# Designing a nanobody against a DUF4399 domain-containing protein

Target, a DUF4399 domain-containing protein: MTPSTSRRWLAAAACVGLFAAAGAARADGVSFVEPKDGATVSSPVHVKFAVDGMTVAPAGTTTPGTGHHHLLIDSGPLPKGEVVPANDKSLHYGKGQTEADVPLPPGDHTLTAQFADGAHRSDGPDWAQTVTVHVK

Starting nanobody, numbered sequentially along the chain: DVQLQESGGGLVQAGGSLRLSCAASGSIDDFQLMGWWRQAPGKEREFVARIAKNGPPLLADSVKGRFTISIDSAENTLALQMNRLKPEDTAVYYCFAFDGDTYWGQGTQVTVSS

Predicted complex (target, then binder):
């Protein structure tokens, strides 16, 4: 029996662990915890917001880096500095609420979470998220 | 602490009318949105109508042309006029209001007999 020739180990790249760690940082912005984009839901629709990079505070708060959520029904994000409308398709969470049950009629709707400052001025599309839901 | 109280429910023959009212403990003008939902036995609660103080009313397709929603600021009430009632309209009717939180009344029974 001949002695085995030394073969170089094909070392599997040890870089896998480093790539797994790269996903730990959160991006700044607004998101829906509920509902998920494309969900089929019953009405009233449970809505839950999250924001990363700013702090939720009541309307009228002037502290930089604070704001509150608006829910835009069937419209998209607003330009930065634009005052968010107050109407039946633009609900205002001015006490700093981050969740509520929203009555919606059956059909397809878009929901846009728009973060805004204490004077209800939009922080722009980077501080908004739109999801589509099918309401039964 | 908001309290909502519905009234005006009852038994009515098909084709008849009822008017529901919802009284609020605070000023009705402080709500962004008010409306009506209903729940039939064994079914999920369903949207009927909503109104904001500065916008047109929105009604469910199933009740358009038959129901009218209105706010009476002088009486501090929300109303639902229900005409041409059908057996399918039988449900408990709930008033809701929204000011950032959602509030529900206890409900009033509407029964439409054939």
């Amino acid at each position: 029996m001949t002695p085995s020739t030394s073969r170089r180990w094909l070392a599997a790249a040890a870089c896998v662990g480093l790539f797994a760690a790269a996903g730990a940082a959160r991006a700044d912005g607004v998101s829906f915890v509920e509902p998920k984009d494309g969900a089929t839901v019953s009405s009233p629709v449970h809505v839950k917001f999250a924001v990363d990079g700013m702090t939720v505070a009541p309307a009228g708060t002037t502290t930089p880096g604070t704001g509150h959520h608006h829910l835009l029904i069937d419209s998209g994000p607003l330009p930065k500095g634009e005052v968010v409308p107050a109407n039946d398709k633009s609900l205002h969470y001015g006490k700093g609420q981050t969740e509520a049950d929203v009555p919606l009629p059956p059909g397809d709707h878009t929901l846009t979470a728009q973060f805004a400052d204490g004077a209800h001025r939009s922080d722009g599309p980077d501080w908004a998220q739109t999801v589509t839901v099918h309401v039964k | 602490d908001v309290q909502l109280q519905e009234s005006g429910g009852g038994l009515v023959q098909a084709g008849g009318s009822l008017r529901l009212s919802c009284a609020a403990s605070g000023s009705i003008d402080d709500f962004q949105l008010m409306g009506w939902w209903r729940q039939a036995p064994g079914k999920e609660r369903e949207f009927v109508a909503r109104i904001a103080k500065n916008g047109p009313p929105l009604l469910a397709d199933s009740v358009k042309g038959r129901f009218t929603i209105s706010i009476d600021s002088a009486e501090n009430t929300l109303a639902l006029q229900m005409n041409r009632l059908k057996p399918e309209d039988t449900a408990v009717y709930y008033c809701f209001a929204f000011d950032g939180d959602t509030y529900w009344g206890q409900g009033t029974q509407v029964t439409v007999s054939s």

All structures here are modelled, and every verdict on binding is a prediction drawn from them, not a measurement.

## 1. Arg50His and Leu58Met

With Arg50His and Leu58Met, both in CDR2, the variant is predicted to bind far better than the starting design.

Arg50 hydrogen-bonds to the backbone of target Asp88, whereas the shorter histidine bonds to its side chain. Leu58 has no lasting contact, but the flexible, nonpolar methionine rests against the ring of target Pro105. In CDR3, binder Asp101 gains a hydrogen bond to target Gln97, and binder Thr102 meets target Pro103. Either replacement could be responsible for the gain, and both pass into the new parent, the design on which further replacements are made.

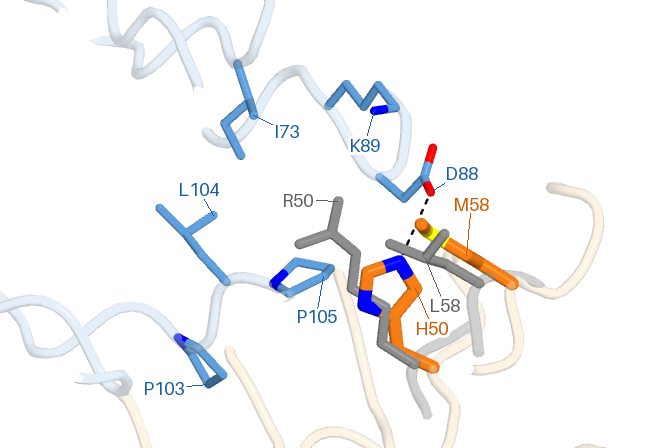
Arg50His and Leu58Met near target Asp88, Lys89 and Pro105, with old side chains in gray, new ones in orange and target residues in blue. These views use one predicted model apiece and draw its polar contacts as dashes; only those that persist from model to model count as bonds in the text.

## 2. Phe31Leu

Phe31Leu, in CDR1, gives better predicted binding than the parent.

An aromatic ring gives way to a smaller aliphatic side chain, but neither touches the target consistently, so the contacts do not explain the improvement. This variant becomes the parent.

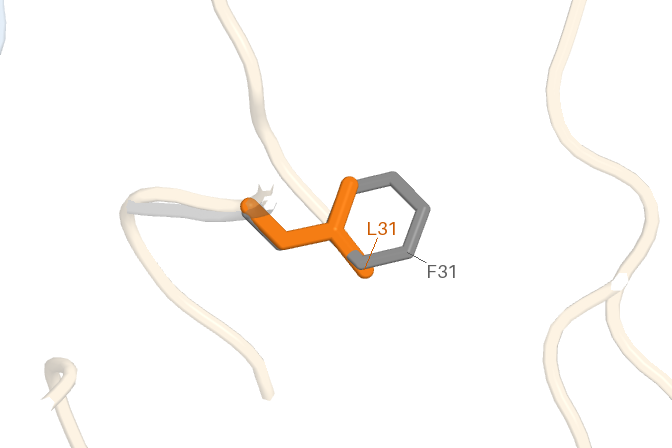
Phe31Leu, with no target residue near enough to be drawn.

## 3. Asp101Glu and Tyr103Ala

The CDR3 replacements Asp101Glu and Tyr103Ala are together predicted to make the nanobody bind better.

Binder Asp101 hydrogen-bonds to target Gln97, while the longer glutamate only grazes target Gln97 and Ala100. Binder position 103 has no stable contact as tyrosine or alanine. Elsewhere, binder His50 now leans on target Pro105, and binder Asp99 loses its salt bridge to target Lys95. These changes do not clearly account for the gain, though they suggest that the lost polar links are dispensable. Both replacements join the parent.

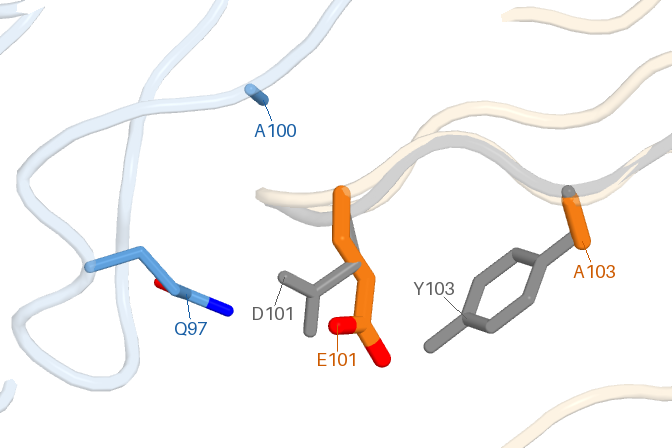
Asp101Glu and Tyr103Ala with target Gln97 and Ala100.

## 4. Phe96Thr and Phe98Tyr

Combining Phe96Thr and Phe98Tyr in CDR3 makes predicted binding far worse.

In the parent, Phe96 lies against target Pro103, and Phe98 against target Leu91 and Tyr93. The variant cannot be placed reliably on the target, so its contacts are unknown. Threonine removes a broad nonpolar face and tyrosine adds a polar hydroxyl, either of which could disturb this hydrophobic patch. The parent is kept.

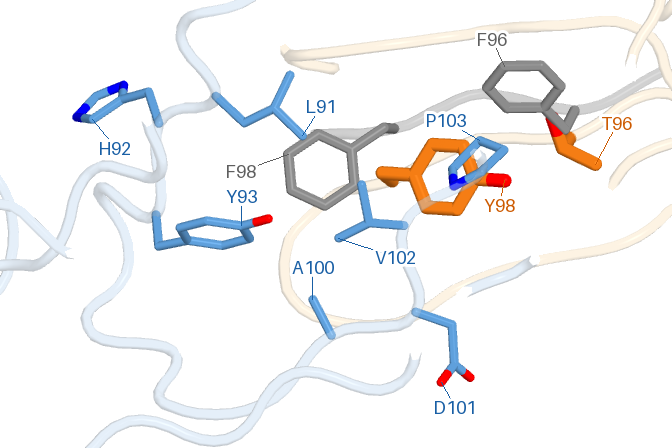
Phe96Thr and Phe98Tyr with target Leu91, Tyr93 and Pro103.

## 5. Leu33Phe and Thr102Ser

A variant carrying Leu33Phe in CDR1 and Thr102Ser in CDR3 is predicted to bind much worse.

The parent's Leu33 sits against target Asp88 and Leu91. Its Thr102 hydrogen-bonds to the backbone of target Asp101 and touches target Pro103. No trustworthy bound arrangement emerges for the variant. Phenylalanine may be too bulky, while serine keeps the hydroxyl but lacks a methyl group that may help with packing. Neither is retained.

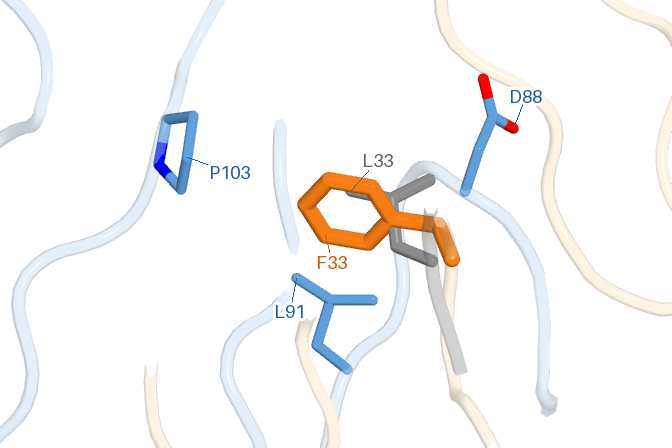
Leu33Phe, overlaid on the parent's pose, with target Asp88, Leu91 and Pro103.

## 6. Gln32His and His50Asn

Gln32His in CDR1 and His50Asn in CDR2 leave predicted binding far worse than the parent's.

Binder Gln32 lies along target His92 and hydrogen-bonds to both its backbone and its side chain, while binder His50 links target Asp88 and Pro105. The variant's position is uncertain. A rigid imidazole may not reproduce the bonding of glutamine's flexible amide, and asparagine may not fill the space of the His50 ring. The parent stands.

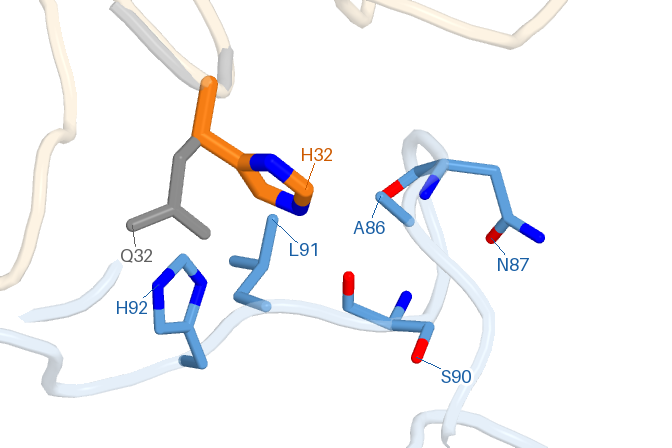
Gln32His, superimposed on the parent's pose, near target Asn87, Leu91 and His92.

## 7. His50Tyr and Phe96Trp

For His50Tyr in CDR2 with Phe96Trp in CDR3, the prediction is much worse binding.

Tyr50 touches target Asp88 but lacks histidine's hydrogen bond to it and its contact with target Pro105. Trp96 meets target Pro103, as phenylalanine does. Further away, binder Gln32 loses its bond to the target His92 side chain, binder Ala52 leaves target Asn87, and binder Thr102 leaves target Pro103. Such scattered losses suggest that one or both larger rings nudge the nanobody out of position. Both replacements are dropped.

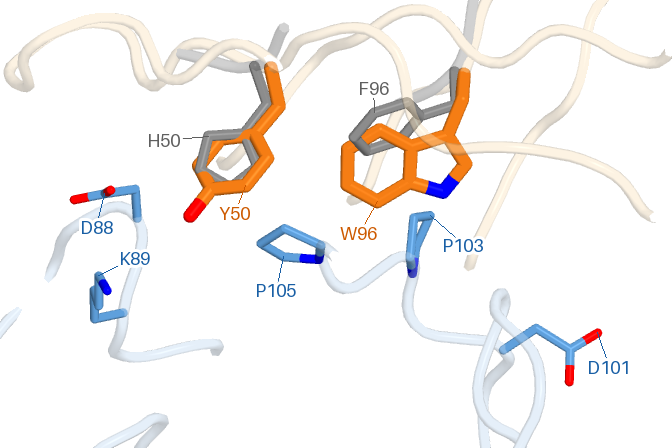
His50Tyr and Phe96Trp with target Asp88, Pro103 and Pro105.

## 8. Gln32His and Ala52Arg

Pairing Gln32His with the CDR2 replacement Ala52Arg yields a variant predicted to bind far worse.

The parent's small Ala52 tucks against the target loop at Asn87 and Asp88. Arginine could in principle pair with that aspartate, yet no dependable complex is modelled. It may lack room, or the damage may come from disturbing the bonds between binder Gln32 and target His92. The parent is unchanged.

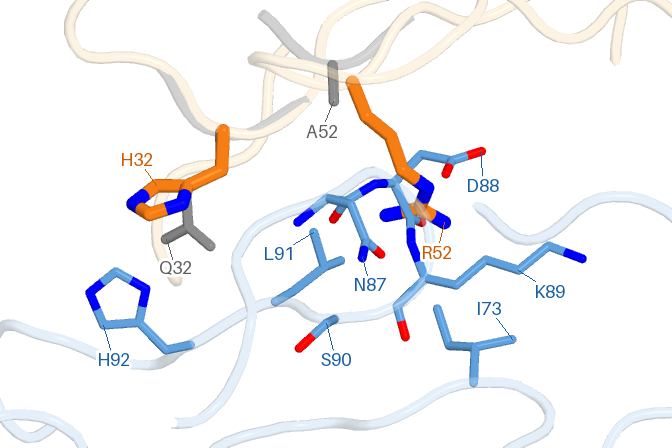
Gln32His and Ala52Arg, overlaid on the parent's pose, with target Asn87, Asp88 and His92.

## 9. Phe96Trp and Phe98Tyr

When CDR3 takes Phe96Trp and Phe98Tyr, binding is predicted to be much worse.

The parent's phenylalanines cover target Pro103, Leu91 and Tyr93. Both positions stay aromatic, but the variant has no well-defined placement. Aromatic character alone therefore seems insufficient, with ring size or polarity probably mattering too. Neither replacement is carried forward.

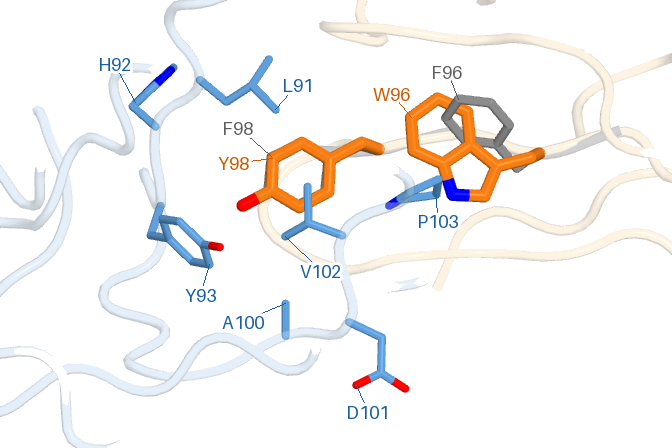
Phe96Trp and Phe98Tyr, set onto the parent's pose, beside target Leu91, Tyr93 and Pro103.

## 10. Leu33Thr and Met58Ser

Leu33Thr in CDR1, together with Met58Ser in CDR2, gives far worse predicted binding.

In the parent, Leu33 reaches target Asp88 and Leu91, and Met58 reaches target Pro105. Both new side chains are shorter and more polar, so they plausibly give up nonpolar contact, although the modelled complex is too uncertain to show it. The parent remains.

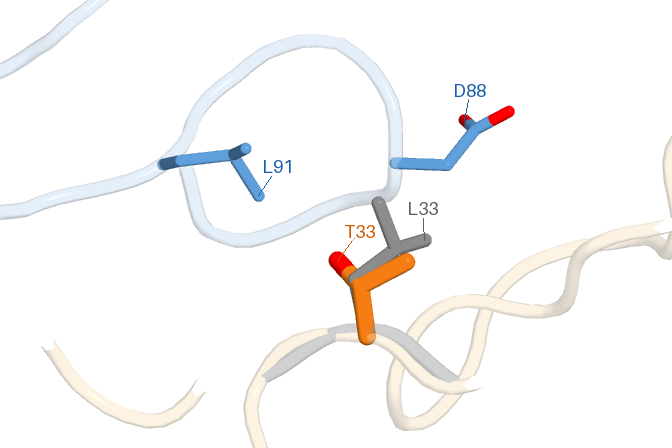
Leu33Thr, superimposed on the parent's pose, with target Asp88 and Leu91.

## 11. Phe98Ser and Glu101Asp

The CDR3 variant with Phe98Ser and Glu101Asp is predicted to bind much worse.

Serine removes the ring that lies against target Leu91 and Tyr93. Aspartate restores the starting residue where glutamate only brushes target Gln97 and Ala100. The new contacts cannot be read reliably. Losing the ring seems the likelier cause, but the two effects are not separated. The variant is set aside.

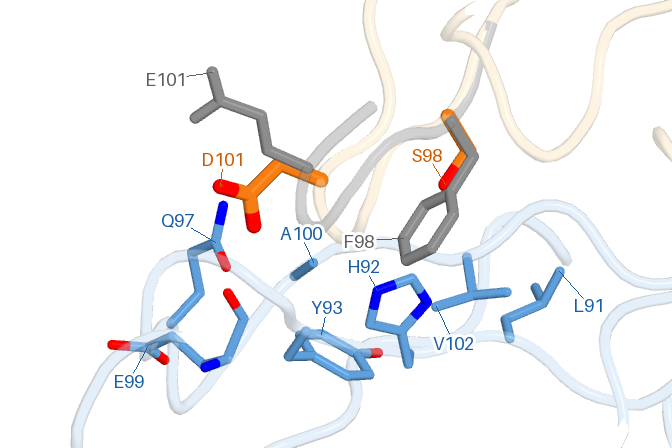
Phe98Ser and Glu101Asp, overlaid on the parent's pose, with target Leu91, Tyr93, Gln97 and Ala100.

## 12. Gln32Trp and Ala52Glu

With Gln32Trp in CDR1 and Ala52Glu in CDR2, predicted binding becomes far worse.

Tryptophan removes the amide that bonds to target His92. Glutamate brings bulk and negative charge to where alanine touches target Asn87 and the acidic Asp88. Crowding or repulsion is plausible, but there is no credible docked structure to check. The parent is retained.

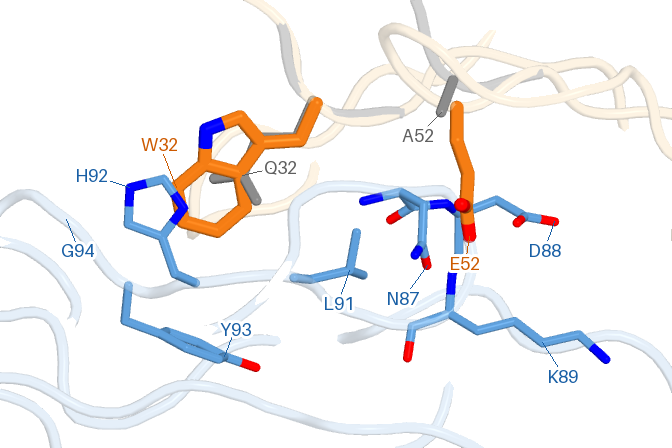
Gln32Trp and Ala52Glu, set onto the parent's pose, near target Asn87, Asp88 and His92.

## 13. Ala52Thr and Thr102Tyr

Ala52Thr in CDR2 and Thr102Tyr in CDR3 produce a nanobody predicted to bind much worse.

Threonine adds a branch where alanine fits against target Asn87 and Asp88. Tyrosine holds its hydroxyl much further out than Thr102 does, probably too far to keep the bond to the target Asp101 backbone. Either could spoil the fit, though the variant's contacts are unresolved. Neither enters the parent.

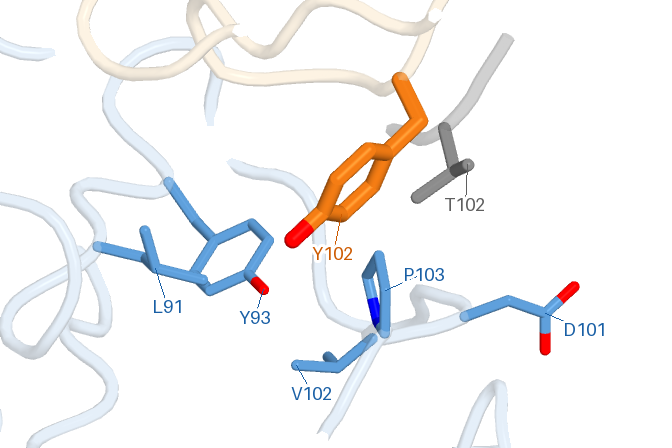
Thr102Tyr with target Asp101, Val102 and Pro103.

## 14. His50Arg

His50Arg alone returns this CDR2 position to its starting residue, and the variant is predicted to bind far worse.

Arginine trades histidine's hydrogen bond to target Asp88 for a salt bridge and still touches target Pro105. Those contacts look favorable and do not explain the loss. Burying a long, charged side chain may cost more than the bridge repays. This single replacement shows that the predictions prefer histidine in this parent, and suggests that it contributes to the gain in variant 1. His50 stays.

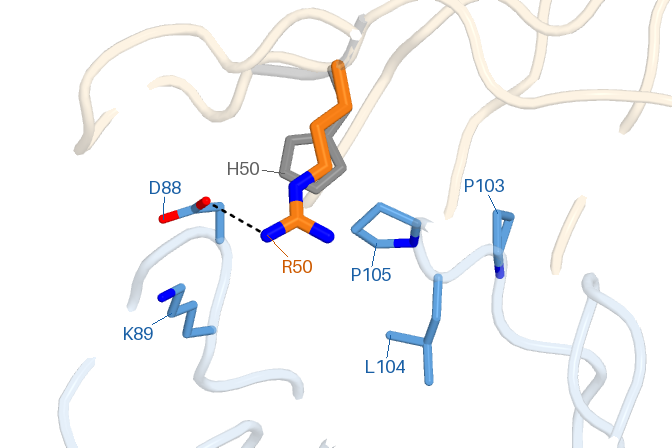
His50Arg with target Asp88, Lys89 and Pro105.

## 15. Gln32Trp and Ala52His

For Gln32Trp in CDR1 paired with Ala52His in CDR2, binding is predicted to be much worse.

The parent's contacts at stake are with target His92, Asn87 and Asp88, and the variant finds no convincing placement. Unlike variant 12, it adds no negative charge, so repulsion cannot explain both results. Added bulk or loss of the glutamine amide would fit both. The parent is kept.

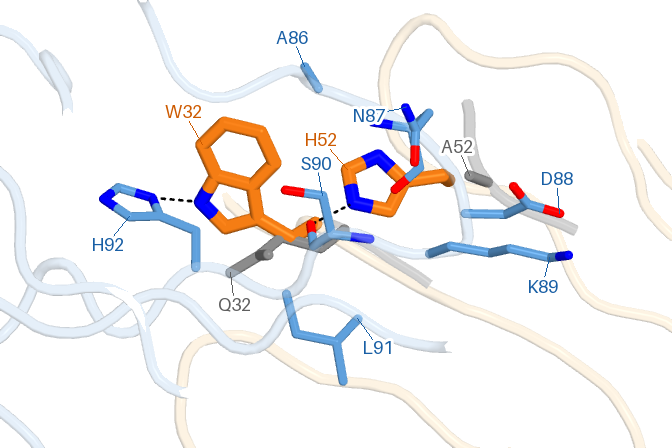
Gln32Trp and Ala52His beside target Asn87, Asp88 and His92.

## 16. Phe98Thr and Thr102Asn

Introducing Phe98Thr and Thr102Asn into CDR3 makes predicted binding far worse.

Threonine is probably too small to cover target Leu91 and Tyr93 as phenylalanine does. Asparagine can hydrogen-bond, but lacks the branched shape with which binder Thr102 meets both target Asp101 and Pro103. The bound geometry is too doubtful to confirm either idea, and both replacements are discarded.

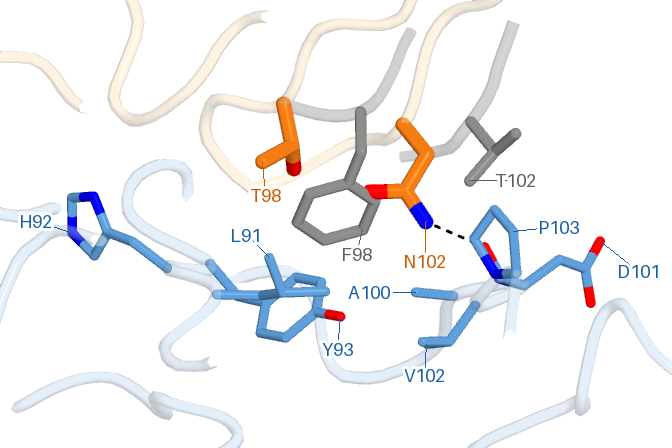
Phe98Thr and Thr102Asn with target Leu91, Tyr93, Asp101 and Pro103.

## 17. Thr102Pro

Thr102Pro, a single replacement in CDR3, is predicted to make binding much worse.

Proline has no hydroxyl to offer the backbone of target Asp101, and it also constrains the binder's own backbone. With no reliable model of the complex, a lost bond cannot be told apart from a distorted CDR3, but the effect belongs to this position. The parent keeps Thr102.

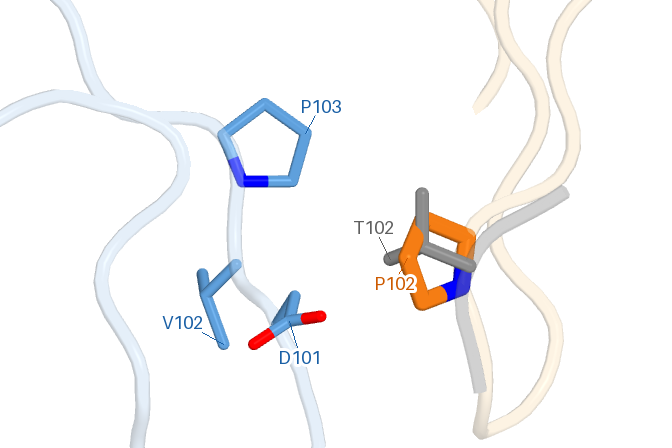
Thr102Pro with target Asp101, Val102 and Pro103.

## The resulting design

The best design is variant 3, which carries Phe31Leu, Arg50His, Leu58Met, Asp101Glu and Tyr103Ala. It is predicted to bind far better than the starting nanobody, and its interface is modelled with confidence.

Final sequence: DVQLQESGGGLVQAGGSLRLSCAASGSIDDLQLMGWWRQAPGKEREFVAHIAKNGPPMLADSVKGRFTISIDSAENTLALQMNRLKPEDTAVYYCFAFDGETAWGQGTQVTVSS

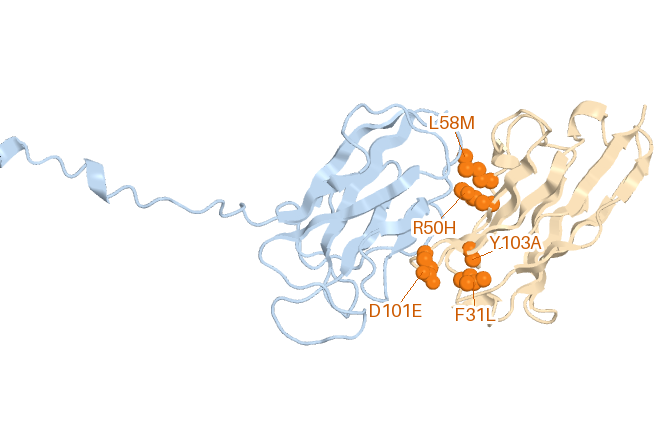
The whole final complex, with the target in pale blue, the binder in pale orange and side chains that differ from the start as orange spheres.

## What this target wants from a binder

The predictions favor nonpolar cover over the target's prolines and nearby strands: binder Phe96 on target Pro103, Met58 on Pro105, Phe98 on Leu91 and Tyr93, and Leu33 on Leu91 and Asp88. The binder's framework extends this cover, with Trp37 on target Ser43, Pro103 and Leu104, Phe47 on Pro105 and Pro106, and Trp104 on Pro44 and Pro103, although no variant tests these positions.

They also favor polar side chains that both pack and hydrogen-bond: binder His50 at target Asp88 and Pro105, Gln32 at target His92, and Thr102 at the target Asp101 backbone and Pro103. A small residue such as alanine appears to suit binder position 52. Among these contacts, only positions 50 and 102 are tested singly, so the other preferences are inferred from pairs.

The predictions argue against arginine at binder position 50, even with a salt bridge, and against proline at 102. More tentatively, they disfavor rings at 32, extra bulk at 33, 52 and 96, and more polar side chains at 33, 58, 96 and 98. On this surface, a close fit appears to matter more to predicted binding than pairing charges.